# Editing a minibinder against an ABM domain-containing protein

The target is an ABM domain-containing protein from Sphingomonadaceae.

Target sequence: MAIGAFVTLTPKVGAAAELLERTVDVIADVRTEPGNLMSVTLRDPDQPEKIFLFEIYRDQAAIAAHKVAAHSVEKGPAVHALFGEPLHTAWFETVDWPEDPRS

Starting minibinder: MKKEYSPDEILRIVSRLMKNGQYEELEDFLEKVDPDSVIRFFRKYADSDDSEDVLDFMFFYFADENEELNEFLFDILQRRRAKR

Here is the predicted structure of the unmutated complex.
Amino acid sequence: MAIGAFVTLTPKVGAAAELLERTVDVIADVRTEPGNLMSVTLRDPDQPEKIFLFEIYRDQAAIAAHKVAAHSVEKGPAVHALFGEPLHTAWFETVDWPEDPRS
Amino acid sequence: MKKEYSPDEILRIVSRLMKNGQYEELEDFLEKVDPDSVIRFFRKYADSDDSEDVLDFMFFYFADENEELNEFLFDILQRRRAKR
């Protein structure tokens, strides 16, 4: 059973473009983690300043590895410095998971 | 099992493990630090200039731990960045 995360990032005033750029950059690295099964950066047209992430990790050990991965250590603090509100994460357990997520 | 650590112990251990590139051991250690110890660490060292890389990492690591801790740490981070 995998672990899902729906993450909401809210930039401080004037930082939306930079936060998006830095988020897209680090999420590309996150996808290289063996335990990251999917990470997608999303926009809501009705909340254009916010950035959303939908992620699936294999297990808790995968999440632990993510927090200390080289790219997380190197790039994570700079991303978090642009937040105008605390990071919000909603956690889920997968009920099913497609074997081929390329659809 | 969460364990209590002093602010000085946390700073020393995290600094050593980061400097040596021992990130697997760093995660194992931080996973076991009780929340009150994390709070006391940040209260003591939030204004320190000597350990900025440790503080930046610790803010990142604990950012989504739980709602109360997350809000506490965000307030400290914002005050620290405004000071600069």
């Amino acid at each position: 059973m995998a672990i899902g995360a729906f993450v909401t990032l809210t930039p401080k005033v004037g930082a939306a473009a930079e936060l998006l750029e830095r988020t897209v950059d680090v999420i590309a690295d996150v996808r290289t983690e063996p335990g990251n099964l999917m990470s997608v950066t999303l926009r809501d047209p009705d909340q254009p300043e916010k950035i959303f992430l939908f992620e699936i990790y294999r297990d808790q050990a995968a999440i632990a590895a993510h927090k200390v991965a080289a790219h997380s250590v190197e790039k994570g603090p700079a991303v978090h410095a642009l937040f105008g509100e605390p990071l919000h994460t909603a956690w889920f357990e997968t009920v099913d998971w497609p074997e081929d997520p390329r659809s | 099992m969460k364990k209590e650590y002093s602010p000085d112990e946390i700073l020393r251990i995290v600094s050593r493990l980061m400097k040596n590139g021992q990130y697997e051991e760093l995660e194992d250690f931080l996973e076991k630090v009780d929340p009150d110890s994390v709070i006391r660490f940040f209260r003591k060292y939030a204004d320190s200039d000597d350990s900025e890389d440790v503080l930046d990492f610790m803010f990142f690591y604990f950012a989504d731990e739980n709602e109360e801790l997350n809000e506490f740490l965000f307030d400290i981070l914002q005050r620290r960045r405004a000071k600069r």

All structures and binding outcomes described here come from computation, and none has been measured.

## The Phe83–Pro86 loop and the Val68 patch

The first candidate changes binder Phe74 to Ile and is predicted to bind more weakly. In helix 5 of the binder, the phenyl ring lies against the target loop of Phe83, Gly84, Glu85 and Pro86. Isoleucine gives no reliable docking, perhaps because a short, branched side chain cannot cover that stretch. The starting design remains the parent sequence.

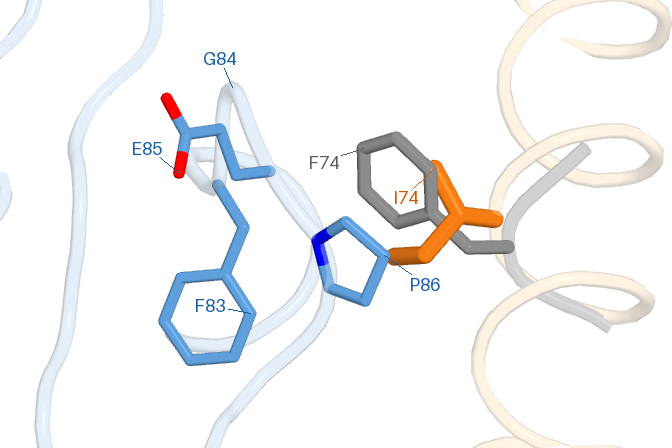
Phe74 to Ile, overlaid on the earlier pose beside target Phe83 to Pro86, with the old side chain gray, the new one orange and target residues blue. Dashes in these pictures mark polar contacts in a single prediction; the discussion ignores those that don't recur across predictions.

Editing Tyr23 to Arg, in binder helix 2, is predicted to stabilize the complex. Tyrosine rests on target Val68 and Val73, whereas arginine keeps Val68 and turns to Ala69 and Ala70. It forms no salt bridge, so the gain may come from its long, flexible stem fitting over these small residues. This becomes the parent sequence.

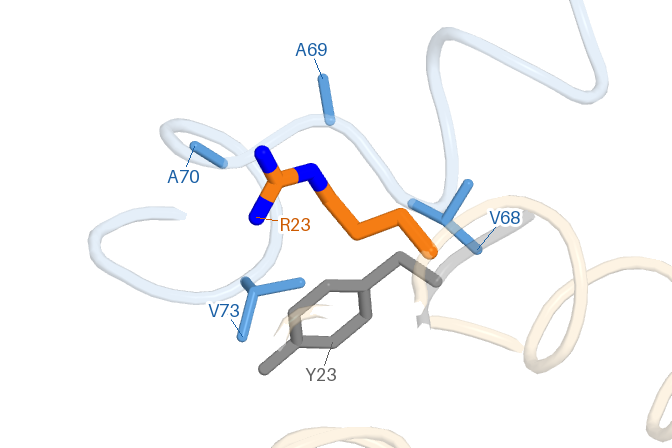
Tyr23 to Arg, with target Val68, Ala69, Ala70 and Val73.

Phe60 to Leu together with Tyr61 to Glu, both in binder helix 4, greatly reduces predicted binding. Phe60 normally sits among target Lys67, Ser72, Gly76, Pro77 and His80, while Tyr61 lies on Lys67 and Val68 and makes a backbone hydrogen bond to Lys67. Without these rings no dependable complex emerges, though their separate roles cannot be read from this candidate.

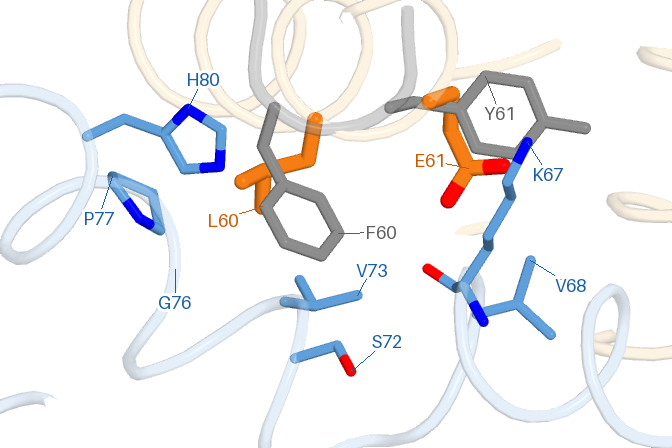
Phe60 to Leu and Tyr61 to Glu, with target Lys67, Val68, Ser72, Gly76, Pro77 and His80.

With Phe74 to Tyr, the binder is predicted to bind more weakly. The ring keeps target Phe83 and Pro86 but leaves Gly84 and Glu85. Farther off, target Lys67 loses its hydrogen bond with binder Tyr61 and its salt bridge with binder Asp64. The added hydroxyl may be enough to shift how the binder sits.

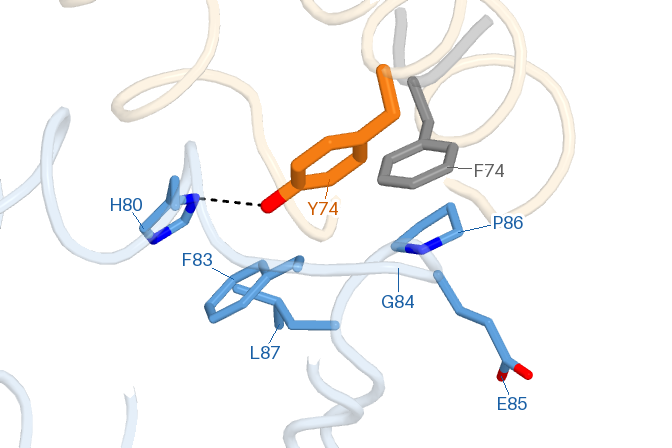
Phe74 to Tyr, with target Phe83 to Leu87.

The next candidate pairs Arg23 to Gln with Asp56 to Val and is predicted to destabilize the complex strongly. In the parent sequence, Arg23 covers target Val68 to Ala70, and Asp56, in helix 4, meets target Pro77. The candidate has no trustworthy pose, so either edit could be responsible.

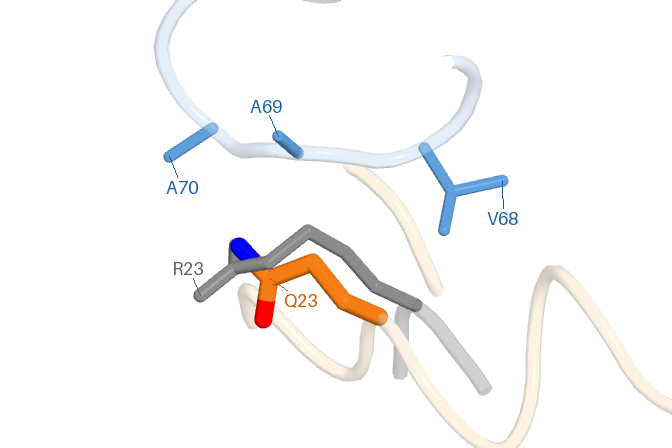
Arg23 to Gln, with target Val68, Ala69 and Ala70.

Predicted binding falls sharply with Glu31 to Lys and Phe57 to Lys. Glu31, in helix 2, only grazes target Ala64, while Phe57, in helix 4, presses on target Val73. Replacing that nonpolar contact with a charge seems the likelier problem, but the edits come together and leave no convincing structure to inspect.

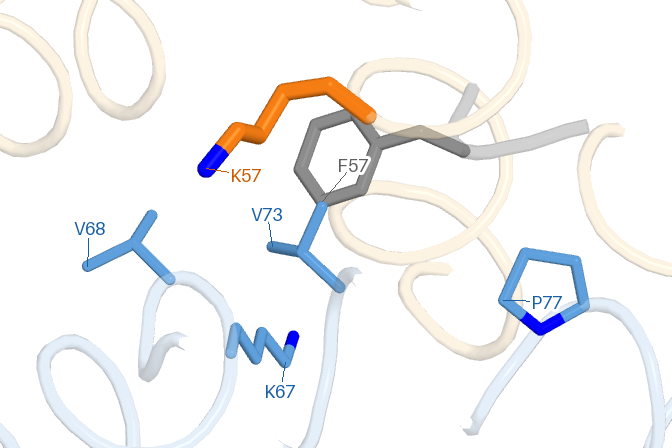
Phe57 to Lys, with target Lys67, Val68, Val73 and Pro77.

## Around target His80 and Leu87

Phe60 to Ile, on its own, is predicted to bind far more weakly. The ring's contacts from target Lys67 across to His80 give way to an uncertain docking. Isoleucine is also hydrophobic, so this site probably needs the breadth and flatness of a ring, particularly over Gly76, where the target backbone lies open.

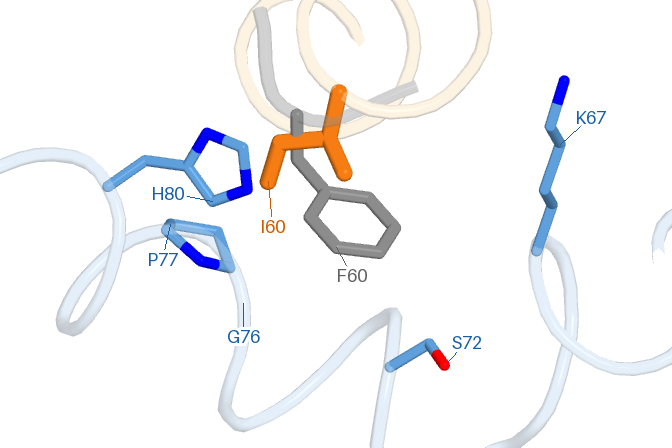
Phe60 to Ile, with target Lys67, Ser72, Gly76, Pro77 and His80.

Combining Arg23 to Met with Arg81 to Tyr is predicted to destabilize the complex greatly. Binder Arg81, in helix 5, hydrogen-bonds to the backbone of target His80 and Ala81, although it lies near the like charge of target Lys12. Both arginines are replaced at once and no clear pose results, leaving the cause open.

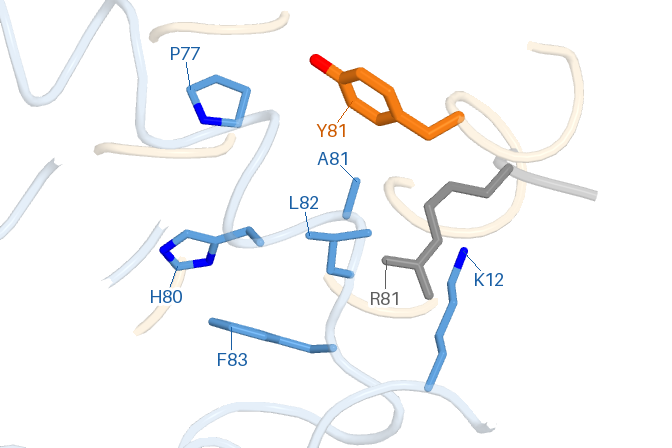
Arg81 to Tyr, with target Lys12, Pro77, His80 and Ala81.

Met58 to Leu with Phe59 to Tyr improves predicted binding. Neither helix 4 position has a lasting target contact beforehand, and Leu58 still has none. Tyr59, however, hydrogen-bonds to the backbone of target Leu87, as does binder Asn70, and binder Asp64 now meets target Trp91. This hold on the target's strands plausibly outweighs the lost contacts of binder Phe60 with Pro77 and binder Arg81 with the Ala81 backbone. Both edits enter the parent sequence, their individual shares unknown.

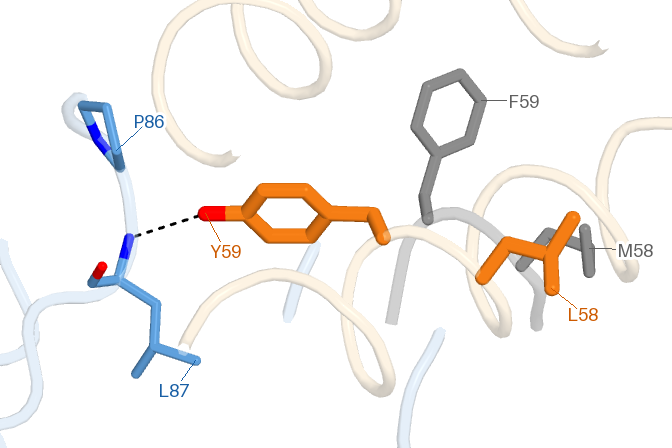
Phe59 to Tyr and Met58 to Leu, with target Pro86 and Leu87.

A candidate carrying Phe74 to Leu is predicted to bind much more weakly. Of the target loop, leucine reaches only Pro86, and binder Asn70 loses its bond to the Leu87 backbone. As with isoleucine, being nonpolar seems insufficient here.

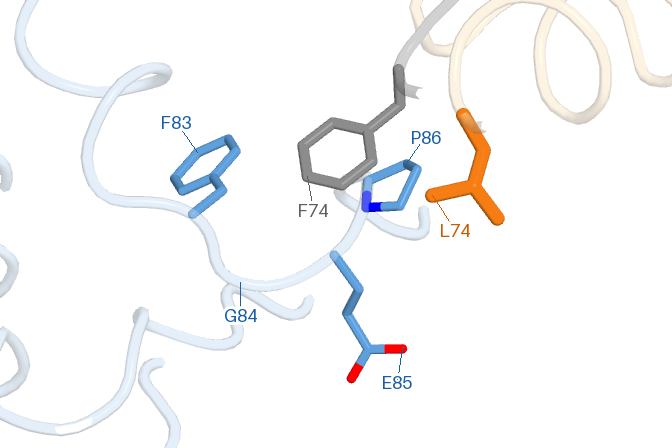
Phe74 to Leu, with target Phe83 to Pro86.

For Phe60 to Tyr, predicted binding is essentially unchanged. In this parent sequence the phenylalanine touches target Lys67 and His80. Tyrosine also reaches Ser72, Gly76 and Pro77, and hydrogen-bonds to Ser72 and the Lys67 backbone, while binder Asp56 loses Pro77. The new bonds may only repay the cost of taking a hydroxyl out of water. Phe60 stays.

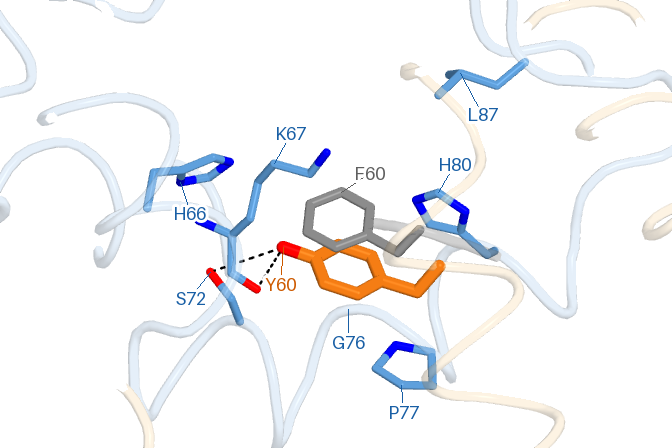
Phe60 to Tyr, with target Lys67, Ser72, Gly76, Pro77 and His80.

Changing Asp56 to Met is predicted to stabilize the complex. Aspartate lies against target Pro77 and His80 and hydrogen-bonds to the histidine, whereas methionine extends to target Ala81. Binder Phe60 regains Pro77, and binder Arg81 trades packing on Ala81 for a bond to its backbone, again near target Lys12. Removing a charge from this largely nonpolar surface may be what helps. Met56 is carried forward.

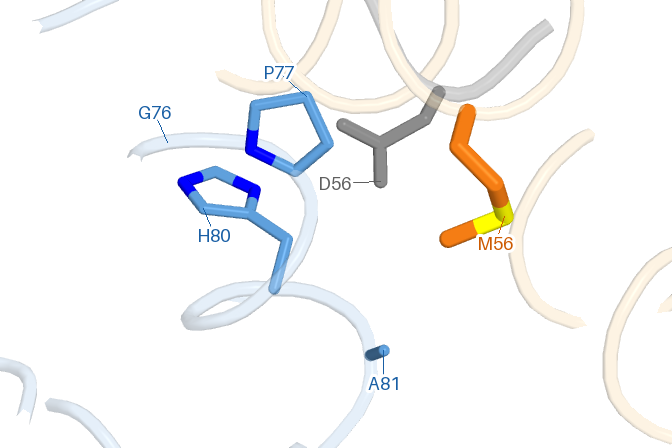
Asp56 to Met, with target Pro77, His80 and Ala81.

## The edges of the interface and the aromatic contacts between them

Met18 to Ala with Glu27 to Trp brings a large reduction in predicted binding. Ala18, in helix 1, gives up a faint touch on target Val73. Trp27, in helix 2, meets the same target Ala64 and Val68 as glutamate did. Binder Met56 gains target Pro77 and His80, but binder Phe60 loses Pro77 and binder Glu71 loses Pro86. The bulky indole might displace the binder, although these contacts do not explain so large a loss.

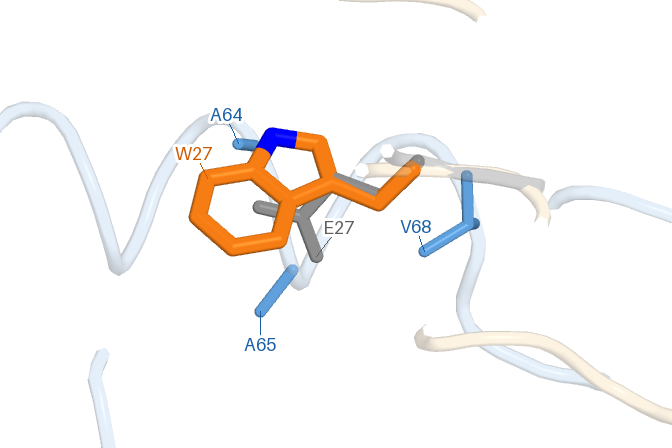
Glu27 to Trp, with target Ala64, Ala65 and Val68.

The candidate with Phe57 to Leu and Arg81 to Tyr is predicted to bind far more weakly. Leu57 touches target Val68 instead of Val73, and Tyr81 exchanges backbone hydrogen bonds to target Ala81 and Phe83 for packing on Pro77 and Ala81. Binder Phe60 comes away from Pro77 and His80. Unseating that ring could account for the result, whichever edit causes it.

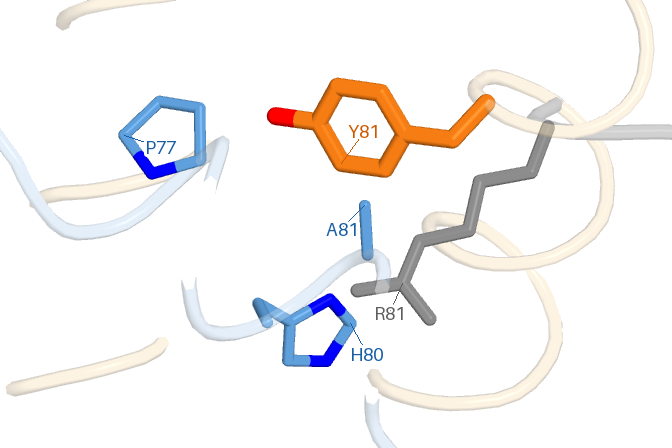
Arg81 to Tyr, with the old binder overlaid on the new pose beside target Pro77, His80 and Ala81.

Tyr59 to Asn together with Lys83 to Arg is predicted to bind more tightly. Tyr59 by now rests on target His80, which asparagine only brushes, and binder position 83, in helix 5, stays clear of the target. Binder Met56 moves from target Ala81 to Pro77, joined by binder Phe57, while binder Arg81 loses its backbone bonds. The contacts offer no clear explanation, but Tyr59 is evidently dispensable. Both edits pass into the parent sequence.

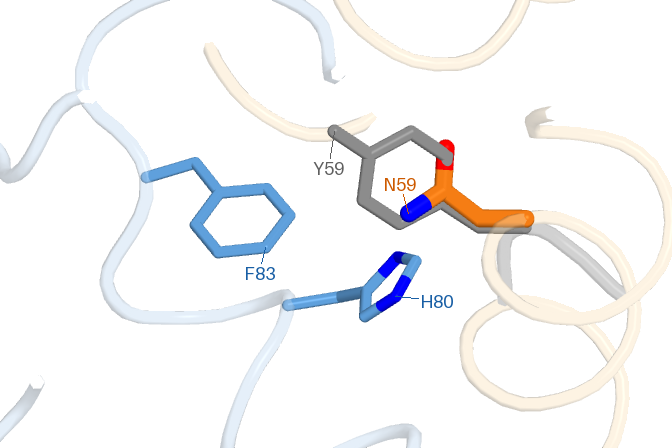
Tyr59 to Asn, with target His80 and Phe83.

Predicted binding is greatly reduced by Phe60 to Asp with Asn70 to Ile. One edit puts a small, charged group in the ring's site by target Gly76 and Pro77. The other removes the helix 5 amide that bonds to the target Leu87 backbone. Either could explain why no credible complex is found.

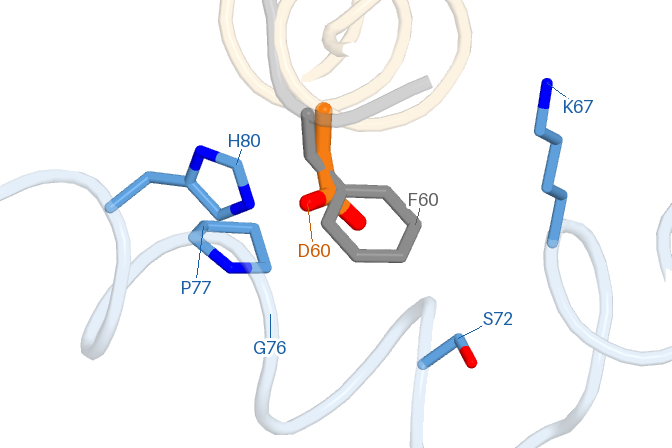
Phe60 to Asp, with target Lys67, Ser72, Gly76, Pro77 and His80.

Phe74 to Asn is predicted to destabilize the complex severely. Where the ring spans target Phe83 to Pro86, the small polar side chain just skims Pro86. Taken with the other replacements here, this suggests a close preference for the shape of an unsubstituted phenyl ring.

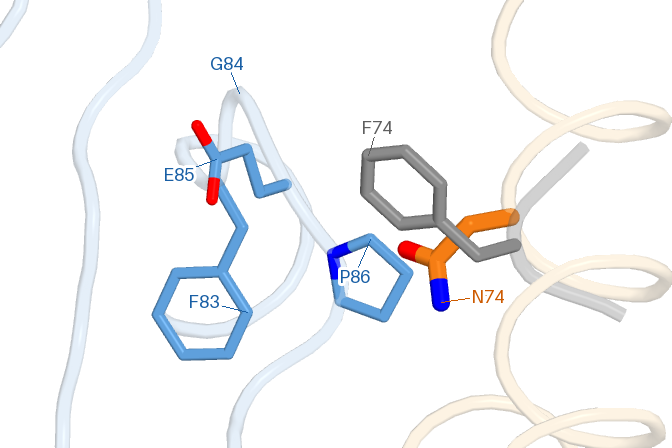
Phe74 to Asn, with target Phe83 to Pro86.

With Arg23 to Glu and Asn70 to Leu, the binder is predicted to bind much more weakly. Glu23 stays on target Val68 and Ala69 and hydrogen-bonds to the Ala70 backbone. Leu70 touches target Pro86 but cannot supply asparagine's bond to Leu87, and binder Phe57 and Glu71 lose target Pro77 and Pro86 respectively. The missing bond is a reasonable suspect, though the charge reversal may also contribute.

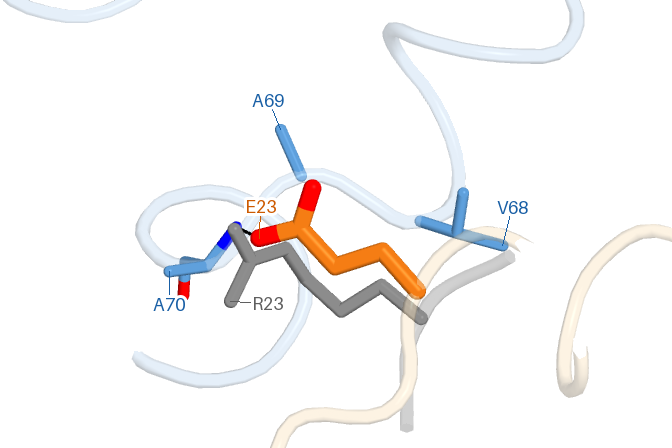
Arg23 to Glu, with target Val68, Ala69 and Ala70.

Glu27 to Ala combined with Arg81 to Ala is predicted to stabilize the complex. Binder Ala27 keeps target Val68 and lets go of Ala64, and binder position 81 no longer touches target Ala81. Binder Met56 and Phe57 also leave target Pro77. With no new contact to explain the gain, it may reflect shedding charged side chains at the rim, one of them earlier seen near target Lys12. Both edits are kept.

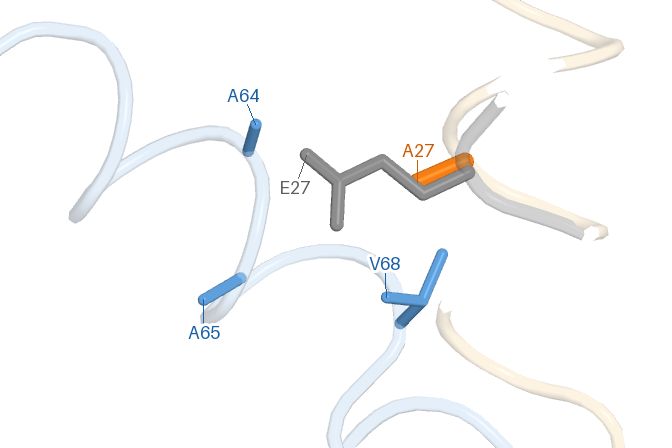
Glu27 to Ala, with target Ala64, Ala65 and Val68.

## What the target wants from a binder

That last candidate is the best overall. It has a confidently modelled interface and is predicted to bind far more tightly than the starting design. It differs from the start at Arg23, Ala27, Met56, Leu58, Asn59, Ala81 and Arg83.

Final sequence: MKKEYSPDEILRIVSRLMKNGQREELADFLEKVDPDSVIRFFRKYADSDDSEDVLMFLNFYFADENEELNEFLFDILQRRAARR

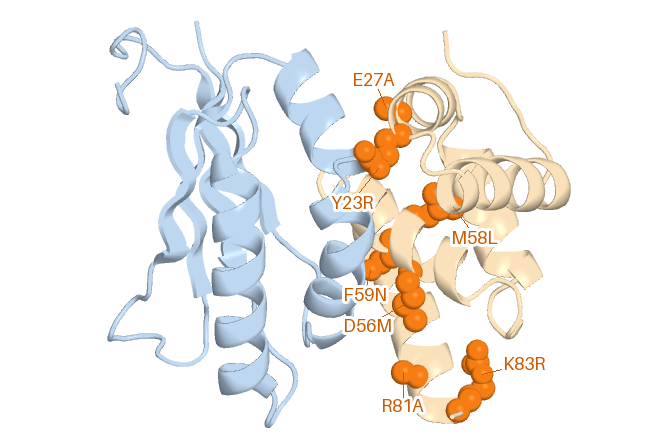
The final complex, with the target pale blue, the binder pale orange and side chains that differ from the start as orange spheres.

Above all, the predictions favor aromatic rings at binder positions 60 and 74. Position 60, over target Ser72, Gly76, Pro77 and His80, accepts Phe or Tyr. Position 74, on the Phe83–Pro86 loop, prefers Phe to every alternative tried. Binder Phe57 on target Val73 and Tyr61 on target Lys67 and Val68 also look worth keeping, though they are only tested in paired edits.

Around these rings, the predictions favor Arg over Tyr at binder position 23, and Met over Asp at 56, although Met56 ends with no persistent contact. The final model also uses binder Asn70 to bond to the target Leu87 backbone, and binder Asp64 to form a salt bridge with target Lys67 and a backbone hydrogen bond with Trp91. At binder positions 27 and 81, alanines are favored as a pair.

The clearest thing to avoid is replacing the ring at 60 or 74 with an aliphatic or small polar side chain. On the weaker evidence of paired edits, the predictions also argue against a nonpolar residue at 70 and bulky rings at 27 or 81.